The target is ThiS from Haloferax, a small sulfur carrier protein with a ubiquitin-like fold that supplies sulfur for making the thiazole part of thiamin. The chain used here may be one domain of it.

Target, ThiS: MQVTVYGPLRSAAGGKTVDVAPSGATVRDLLDAFVARHPSAETHLYDESGGVRPSVRVMVGARKAALDDAIPDGEPVKLFPAMRGG

The site lies on helical stretches and the loops beside them. Its helical part offers small or greasy residues (Ala33, Val35, Ala36, Pro39) among acids (Asp29, Asp32, Glu42), with Arg37 as a positive neighbor. The loops add Ser23 and Gly24 on one side, and Tyr46, Glu48, Ser49 and Gly50 on another.

The binder is a nanobody, a single antibody domain that grips mainly with three loops, CDR1, CDR2 and CDR3. Both chains are numbered sequentially from their first residue.

Starting binder: EVQLVESGGGLVQPGGSLRLSCAASGGTFSRIIIGWFRQAPGKEREFVAAIILSSGIGAYADSVKGRFTISADNSKNTAYLQMNSLKPEDTAVYYCAKSRFGVYSDWGQGTLVTVSS

Co-folded model of the target and the binder:
């Protein structure tokens, strides 16, 4: 699937739009797959304990997706990294 | 120092299967990401699949999705690449690599996979 990425995630992925083929079915699994593909994204998405940083957002169409939501088909997906502070 | 050991390469007919293993040893790591890459003669090294050992979740290159399955045994720091429905274009030296500080920096010596009749 294609994902539009923002901020420092563009440097991690080498572009604005990336193809990610996750092995799991959830938005959380999409984040893990992205980091497995592009390890430099790890600090922008996860805290030191391995939890997703609170300011990370995944947008599906016009709505914010929850981490346990199923990965959608056919809708635009946007991934925003964490900001300093949260 | 981290050491990576690949195994499982060989000669197989088109449509066949192989299972590659990558065992990582040495060092202490809070988060371990193992990737598989391949390089065919005259081509650049390309990503195949990767997995986060602690979660068991990984990613695939589009060219192998549905045919290859990556998995992990976190207790042994080992990643496995099950390669099914192999094609001649899968012929390459397969390398496993471990991420450190956001980059794949620790590499194995490679294992040759040849798909030919």
């Amino acid at each position: 699937m294609q994902v539009t990425v923002y901020g420092p995630l563009r440097s991690a992925a080498g572009g604005k739009t990336v193809d990610v083929a996750p092995s799991g079915a959830t938005v959380r699994d999409l984040l893990d797959a992205f980091v497995a593909r592009h390890p430099s994204a790890e600090t922008h998405l996860y805290d030191e304990s391995g939890g997703v940083r609170p300011s990370v957002r995944v947008m599906v169409g016009a709505r914010k997706a929850a981490l346990d939501d199923a990965i959608p088909d056919g809708e635009p997906v946007k991934l925003f990294p964490a900001m300093r502070g949260g | 120092e981290v050491q990576l050991v690949e195994s499982g390469g060989g000669l197989v007919q088109p449509g066949g299967s192989l299972r590659l293993s990558c065992a990582a040893s040495g060092g202490t790591f809070s988060r371990i990401i193992i990737g598989w890459f391949r390089q065919a003669p005259g081509k650049e090294r390309e990503f195949v699949a990767a997995i986060i050992l602690s979660s068991g979740i990984g990613a695939y290159a589009d060219s192998v999705k549905g045919r290859f399955t990556i998995s992990a045994d976190n207790s042994k720091n080992t990643a496995y690449l099950q390669m099914n429905s192999l094609k001649p274009e899968d012929t390459a030296v397969y390398y496993c690599a471990k991420s450190r500080f956001g980059v794949y920096s620790d590499w194995g010596q490679g294992t040759l996979v040849t798909v030919s009749s």

In the starting model, the binder's Arg31 (CDR1) forms salt bridges with the target's Asp32 and Glu42. CDR2 lies along the helix and reaches Ser23, while CDR3 meets Pro39 and Ser40. Neither the structures nor the changes in binding were measured in a lab; all come from a prediction model's view of the interface. Each design below alters the template, which is the best design so far.

Q: Ala59 sits near the end of CDR2. What does Ala59Thr do, putting a slightly larger, polar side chain in place of a methyl group?

A: This design scores below the template, which stays as it is. In the template, Ala59 rests against the target's Ala33. With Thr59 the model no longer settles on a reliable pose, so there are no new contacts to read. A likely reason is size: a small residue facing a small residue leaves little room for extra atoms.

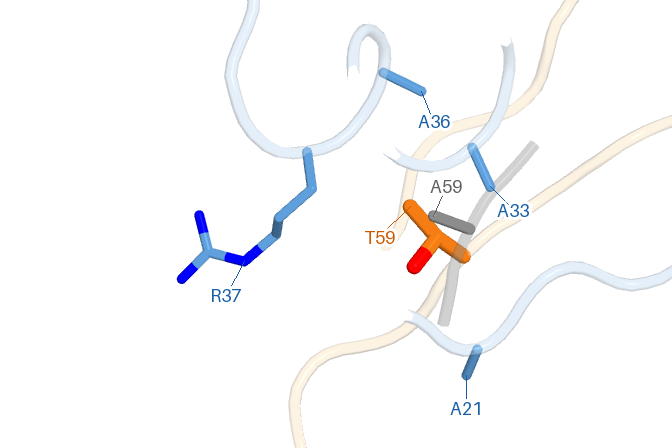
Close-up of Ala59Thr, with the old side chain gray, the new one orange, and the target's Ala21, Ala33, Ala36 and Arg37 blue. Dashes in these pictures mark polar contacts in a single prediction; only those that persist from model to model count as bonds in the text.

Q: Ile33 is in CDR1. Ile33Leu keeps the same number of atoms and the same greasy character, and only moves the branch point. Does so mild a swap matter?

A: It is predicted to impair binding, and the template keeps Ile33. There, Ile33 touches the target's Ala36. The Leu33 design has no dependable pose, so the contacts cannot say why. Perhaps the change of shape alone is enough to disturb the fit in this template.

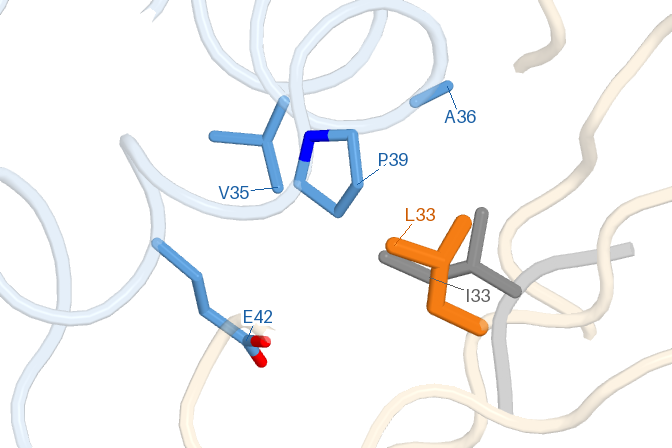
Close-up of Ile33Leu near the target's Val35, Ala36, Pro39 and Glu42.

Q: Ser99 lies early in CDR3. What follows from Ser99Leu, which trades a small polar side chain for a bulky greasy one?

A: The swap is computed to be unfavorable, so Ser99 stays. In the template it sits against the target's Pro39. A greasy side chain might be expected to suit proline, yet the model finds no trustworthy pose with Leu99. Added bulk may be the problem here, though no contacts are available to confirm it.

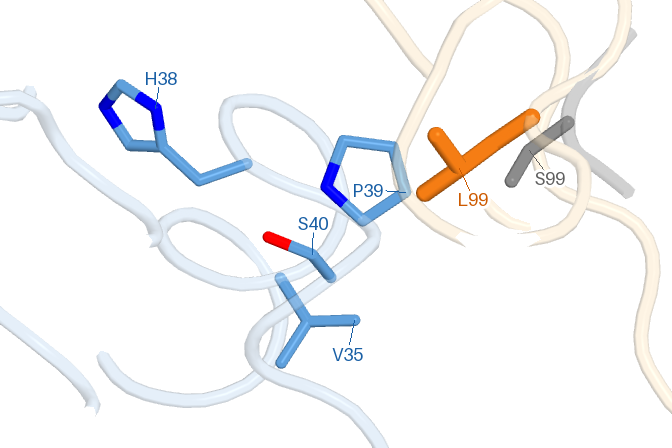
Close-up of Ser99Leu, the variant laid onto the earlier design's pose, with the target's Val35, His38, Pro39 and Ser40.

Q: Gly58 is in CDR2 and has no side chain at all. What does Gly58Leu do?

A: It is predicted to be very harmful, and the template is unchanged. Gly58 works through its backbone, which hydrogen-bonds to the target's Ser23, including one bond from backbone to backbone. With Leu58 no confident arrangement remains. A large side chain probably crowds a place where the two chains come close.

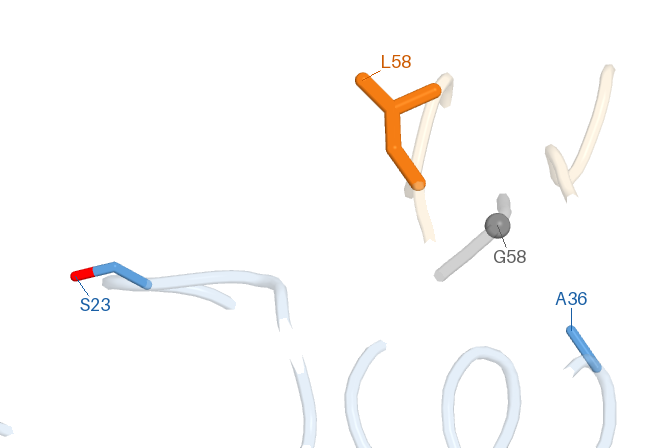
Close-up of Gly58Leu beside the target's Ser23 and Ala36.

Q: Ile52 is in the middle of CDR2. How does Ile52Trp fare, exchanging a medium greasy side chain for the largest aromatic one?

A: This design scores above the template and becomes the new one. Ile52 touches only Asp32 of the target. Trp52 keeps that contact, adds Val35, Glu42 and Tyr46, and its side chain hydrogen-bonds to the backbone of Asp32. Elsewhere the binder's Arg100 gains a salt bridge with Glu42, while Ile33 and Ala50 lose Ala36 and Gly58 loses its backbone pairing with Ser23. The likely gain is reach: a big, flat side chain covers more of this surface.

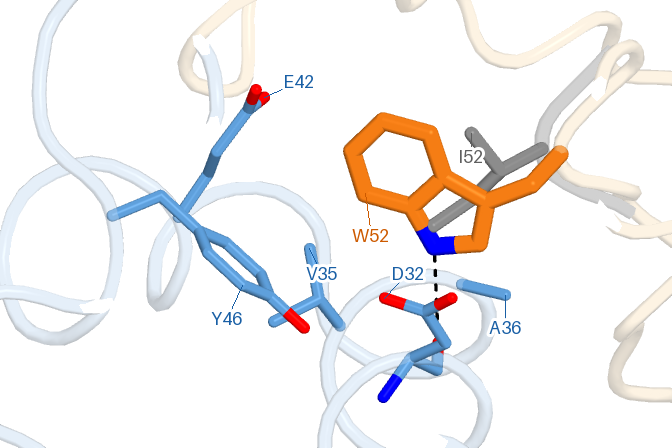
Close-up of Ile52Trp among the target's Asp32, Val35, Ala36, Glu42 and Tyr46.

Q: Three swaps come together: Ile33Leu in CDR1, Trp52Ile in CDR2, which restores the original residue, and Phe101Arg in CDR3, which puts a positive charge near acidic residues. What is the net effect?

A: Together they are predicted to impair binding, and the template keeps Ile33, Trp52 and Phe101. Leu33 does settle against the target's Ala36 and Pro39. Ile52, however, is back to Asp32 alone. Phe101 had touched Glu42, Thr43, Asp47 and Glu48 and held Glu42 through its backbone; Arg101 only grazes Glu42 and Thr43. The salt bridge from Arg100 to Glu42 is gone too. Two broad aromatic contacts shrink at once, which may explain the drop, but the blame cannot be divided among the three swaps.

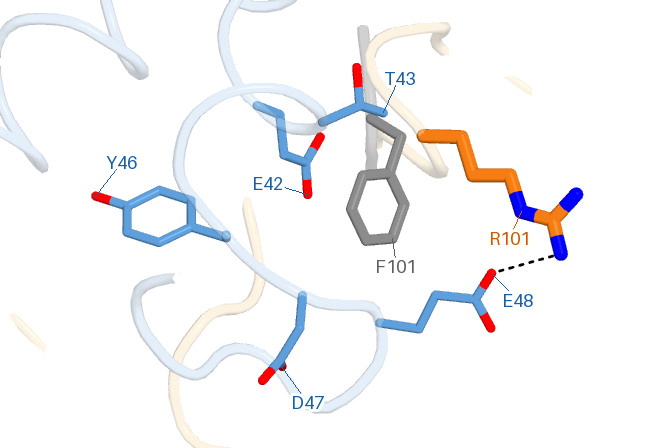
Close-up of Phe101Arg with the target's Glu42, Thr43, Tyr46, Asp47 and Glu48.

Q: Ile57 sits in CDR2, near two aspartates of the target. What does Ile57His do, offering them a polar ring instead of a greasy chain?

A: The design scores below the template, so Ile57 stays. His57 does hydrogen-bond to Asp29 and Asp32, but it gives up the greasy contact with Ala33 and only rests against Asp32. Around it, Arg31 loses its salt bridge with Asp32 and Ser55 its hydrogen bond to the same residue. Ile33, Ala50 and Gly58 recover contacts with Ala36 or Ser23. One reading is that the new polar bonds do not make up for those lost around Asp32.

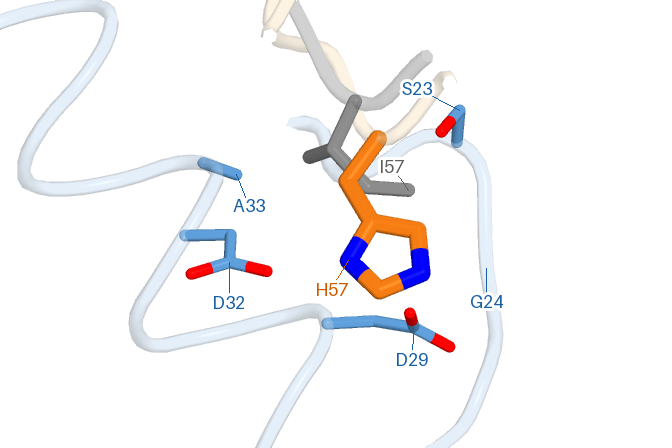
Close-up of Ile57His by the target's Ser23, Gly24, Asp29, Asp32 and Ala33.

Q: Ala59Pro in CDR2 is joined by Phe101Leu and Gly102Ile in CDR3. Proline stiffens the chain, leucine is smaller than phenylalanine, and isoleucine adds bulk where there was none. How does the trio do?

A: It is computed to be strongly unfavorable, and the template does not change. In the template, Ala59 touches Ala36 and Arg37, Phe101 covers the stretch from Glu42 to Glu48, and Gly102 pairs backbone to backbone with Pro39. None of this can be followed in the new design, which has no reliable pose. Any of the three could be at fault, and nothing here separates them.

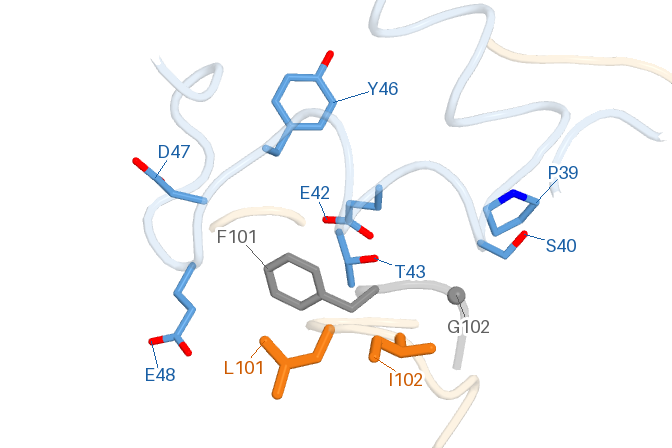
Close-up of Phe101Leu and Gly102Ile, the variant laid onto the earlier design's pose, with the target's Pro39, Ser40, Glu42, Thr43, Tyr46, Asp47 and Glu48.

Q: Three small changes are made at once: Ile57Val and Gly58Ser in CDR2, and Tyr104Phe in CDR3. Each removes or adds only an atom or two. Do they pass unnoticed?

A: No, the set is predicted to be very harmful, and the template stands. There, Ile57 rests against Asp29, Asp32 and Ala33, Gly58 lies lightly along Ser23, Ala33 and Ala36, and Tyr104 sits against Pro39. The changed design loses its confident pose, so the contacts give no explanation, and the effect belongs to the group rather than to any one swap.

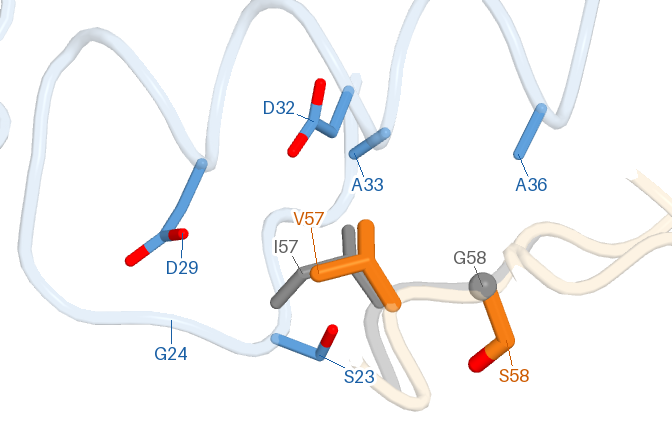
Close-up of Ile57Val and Gly58Ser near the target's Ser23, Gly24, Asp29, Asp32, Ala33 and Ala36.

Q: Ser99Leu in CDR3 returns, this time on a template that carries Trp52. Does the larger neighbor in CDR2 change the result?

A: Ser99Leu scores far below the template, which keeps Ser99. The serine now only grazes Pro39, so little direct contact is at stake, yet the Leu99 design has no steady pose. As before, extra bulk may be poorly tolerated in this setting.

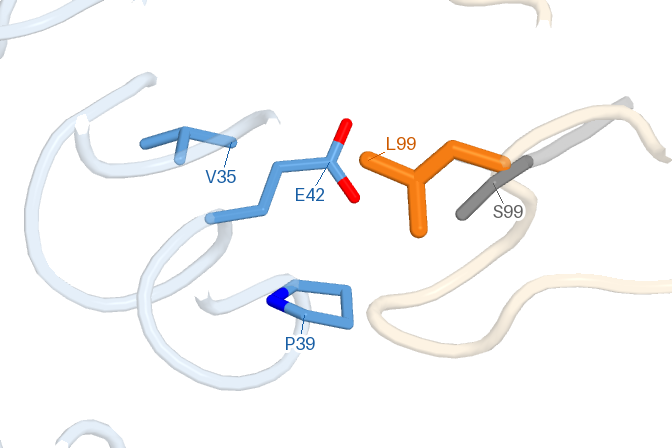
Close-up of Ser99Leu with the target's Val35, Pro39 and Glu42.

Q: What does Gly58Phe do in CDR2, adding a large aromatic ring where the template has no side chain?

A: It is predicted to impair binding by a wide margin, and Gly58 remains. The glycine lies lightly along Ser23, Ala33 and Ala36, and with Phe58 the model offers no trustworthy pose. Crowding is again the simplest inference, since leucine also fails at this position.

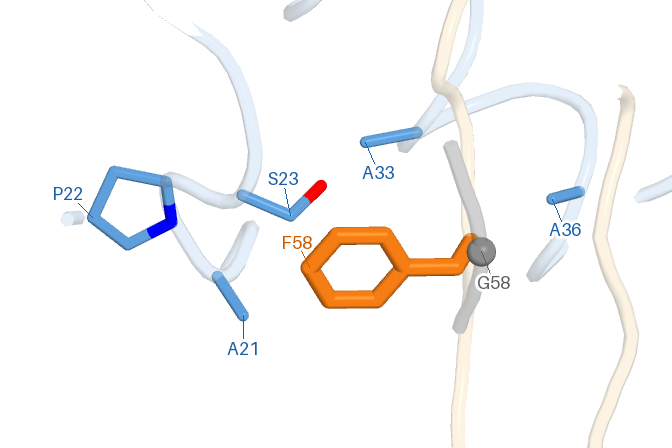
Close-up of Gly58Phe, the variant laid onto the earlier design's pose, with the target's Ala21, Pro22, Ser23, Ala33 and Ala36.

Q: Ile33Leu in CDR1 is tried by itself on the template with Trp52. What happens to it now?

A: It is computed to be highly favorable, and the template now carries both Leu33 and Trp52. Ile33 had only grazed Val35, Ala36 and Glu42, while Leu33 sits firmly against Val35 and Ala36. Arg31 also reaches Gly50, Ala50 touches Ala36, and Ile57 touches Ser23. There are costs: Arg100 loses its salt bridge with Glu42, and Phe101 loses its hold on the same residue. The same swap does poorly beside Ile52, so its value seems to depend on the tryptophan. Leucine's shape may simply fit better once Trp52 is in place.

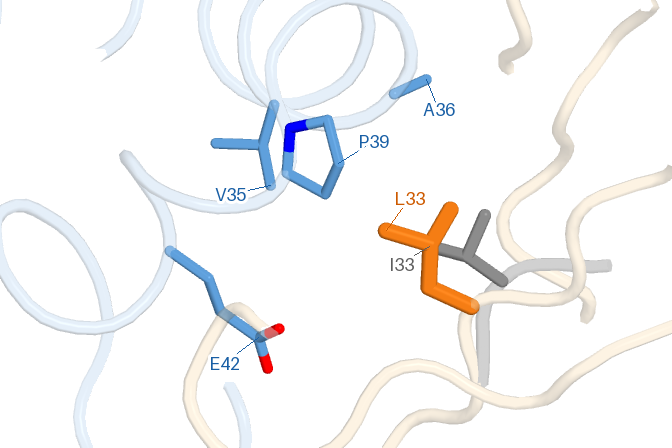
Close-up of Ile33Leu with the target's Val35, Ala36, Pro39 and Glu42.

Q: Ala59Thr in CDR2 is tested on the improved template. Is there now room for the threonine?

A: The swap is predicted to be harmful, and Ala59 stays. This time there is a pose to inspect, and locally it looks richer: Thr59 keeps Ala36 and Arg37, adds Ala33, and its side chain hydrogen-bonds to the backbone of Ala21. Gly58 also regains its backbone bonds to Ser23. But Trp52 loses Tyr46, Ser55 its hydrogen bond to Asp32, and Ile57 its touch on Ser23. Perhaps the larger residue shifts CDR2 slightly, at the expense of its neighbors.

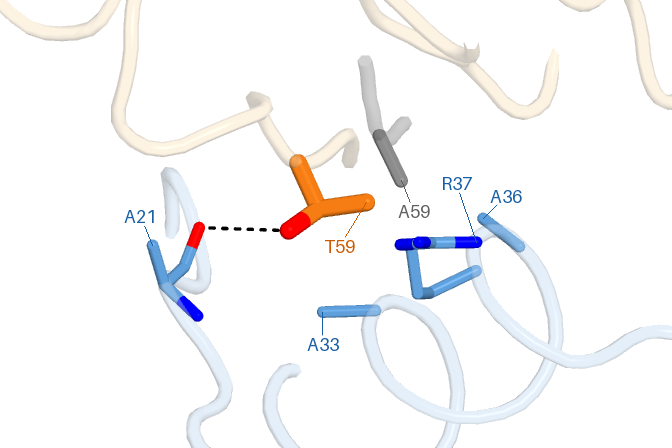
Close-up of Ala59Thr with the target's Ala21, Ala33, Ala36 and Arg37.

Q: Phe29Gly and Ser30Ile in CDR1 come together with Ser99Leu in CDR3. One swap removes a large ring, and two replace serine with a greasy side chain. What is the sum?

A: This design scores above the template and replaces it. Phe29 had no steady contact with the target, and Gly29 barely meets Ser49. Ser30 had only grazed Glu48 and Ser49, whereas Ile30 rests against Ser49. Leu99 gives up the serine's hydrogen bond to Glu42 but lies against both Pro39 and Glu42. Arg31 gains a backbone pairing with Ser49, and Phe101 regains its backbone bond to Glu42. Wider greasy contact may help, but the three swaps arrive together, so none can claim the gain.

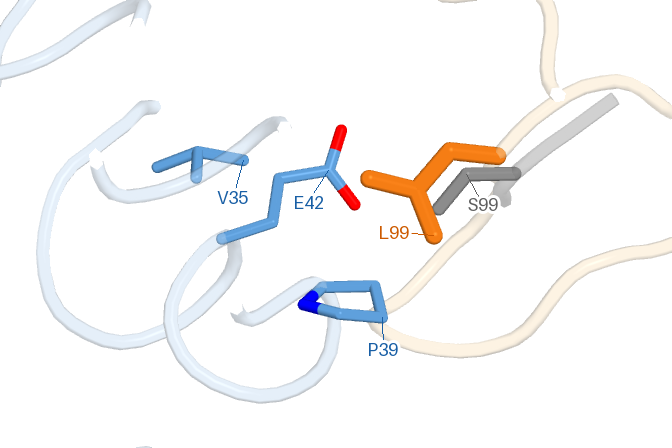
Close-up of Ser99Leu with the target's Val35, Pro39 and Glu42.

Q: Arg100 in CDR3 points toward an acidic residue. Does Arg100Lys, which keeps the positive charge on a different side chain, alter anything?

A: The swap is predicted to be harmless: it lands level with the template, which is kept. Both arginine and lysine only graze Glu42, and the one other change is that Ile57 loses Ser23. With the charge kept and the contact so light, a flat result is reasonable.

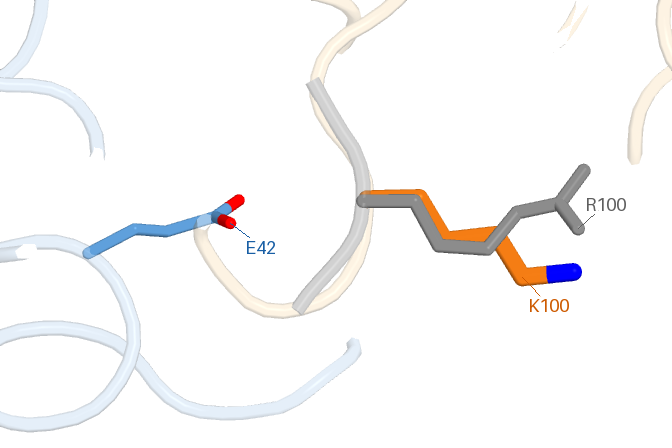
Close-up of Arg100Lys beside the target's Glu42.

Q: Leu99Asp replaces the recently introduced leucine in CDR3 with a negative charge, near the target's Glu42. How much does that cost?

A: Almost nothing, by this prediction: the design scores neither clearly above nor clearly below the template, which keeps Leu99. Leu99 had rested against Pro39 and Glu42, while Asp99 brings like charges close together. Ile30 loses Ser49, and Arg31 loses its bonds to Ser49 and Gly50. In return, Phe101 touches Glu42 and Thr43, and Phe47 touches Arg37. These gains may offset the losses, though the contacts alone do not prove it.

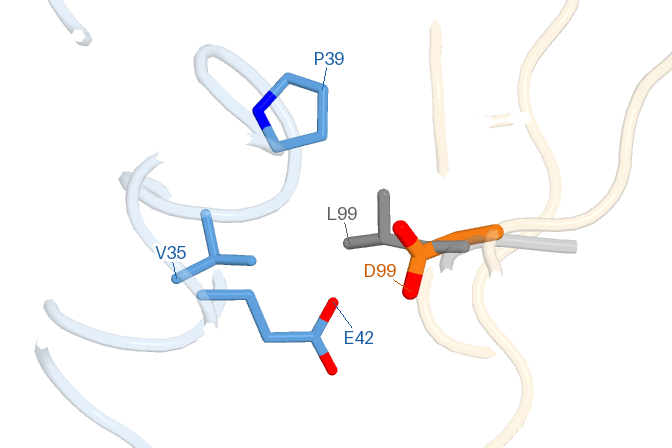
Close-up of Leu99Asp with the target's Val35, Pro39 and Glu42.

Q: Ala59Thr in CDR2 is combined with Arg100Lys and Val103Thr in CDR3. What do the three do together?

A: They are computed to be strongly unfavorable, and the template holds. Thr59 keeps Ala36 but loses Arg37, Lys100 still grazes Glu42, and residue 103 has no steady contact before or after. Further off, Arg31 loses its backbone pairing with Ser49, Ser55 its bond to Asp32, and Ile57 its contact with Ser23, despite new contacts from Phe47, Gly58 and Gly102. Arg100Lys is neutral alone on this template and Ala59Thr is harmful on earlier ones, so position 59 is a suspect. Val103Thr is never tested alone, which leaves the matter open.

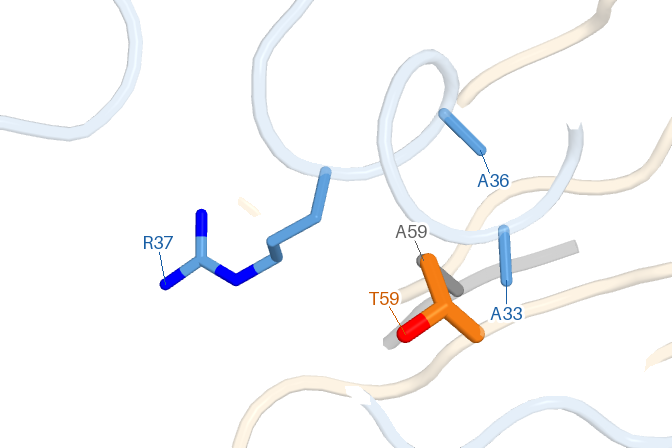
Close-up of Ala59Thr with the target's Ala33, Ala36 and Arg37.

Q: Leu33Val trims the CDR1 leucine to a shorter greasy side chain. Is greasiness enough?

A: No, the design scores far below the template, which keeps Leu33. Leu33 reaches both Val35 and Ala36, but Val33 reaches only Ala36. Arg31 loses its salt bridge with Asp32 and its backbone pairing with Ser49, and Ile30 loses Ser49. New contacts from Phe47, Gly58 and Gly102 do not rescue it. The shorter side chain probably fills the space less well.

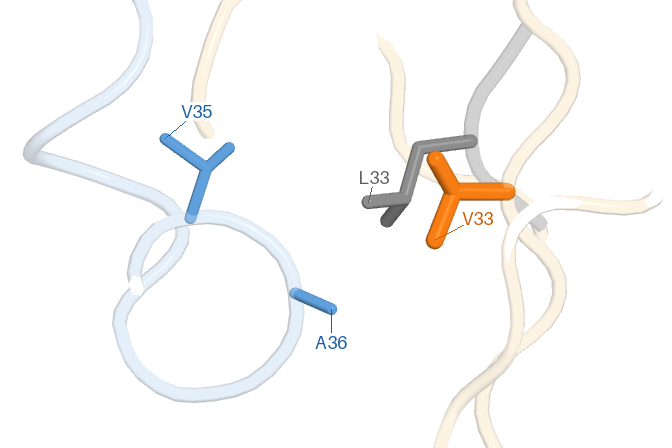
Close-up of Leu33Val with the target's Val35 and Ala36.

The best design overall is therefore the last template, which carries Phe29Gly, Ser30Ile, Ile33Leu, Ile52Trp and Ser99Leu. It is predicted to bind far better than the starting binder, through an interface modelled with confidence.

Final binder: EVQLVESGGGLVQPGGSLRLSCAASGGTGIRILIGWFRQAPGKEREFVAAIWLSSGIGAYADSVKGRFTISADNSKNTAYLQMNSLKPEDTAVYYCAKLRFGVYSDWGQGTLVTVSS

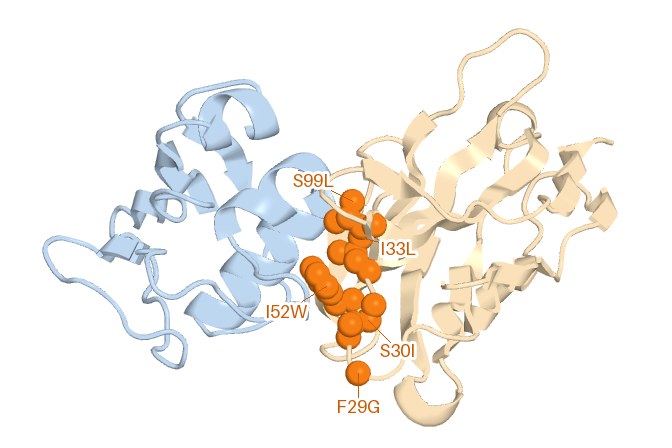
The whole final complex, with the target pale blue, the binder pale orange, and the side chains that differ from the start shown as orange spheres.

What, then, does this target want from a binder? The predictions favor a broad aromatic side chain at position 52, where tryptophan spans Asp32, Val35 and Tyr46 and helps when introduced alone. Beside it they favor leucine at 33, against Val35 and Ala36. Valine there does far worse, and leucine loses its advantage when position 52 is isoleucine.

Close to the helix, small is better. Glycine suits position 58, where leucine and phenylalanine each do great harm, and alanine suits 59, where threonine alone fails twice. Isoleucine at 57 is preferred to histidine; valine there is tried only in company.

The target's acids, above all Asp32, are met by Arg31 and Ser55. Neither residue is ever changed, so their importance is inferred from their contacts. Position 100 accepts arginine or lysine.

Some lessons stay tentative. Leucine at 99 fails alone on earlier templates, succeeds only alongside Gly29 and Ile30, and then gives way to aspartate at no clear cost, so this position looks tolerant in the final setting. Phe101, Gly102 and Tyr104 are changed only in groups, all of which do worse, so keeping them is the cautious choice. What the predictions advise against is bulk at 58 or 59, a shortened side chain at 33, and trading the greasy contact at 57 for polar bonds.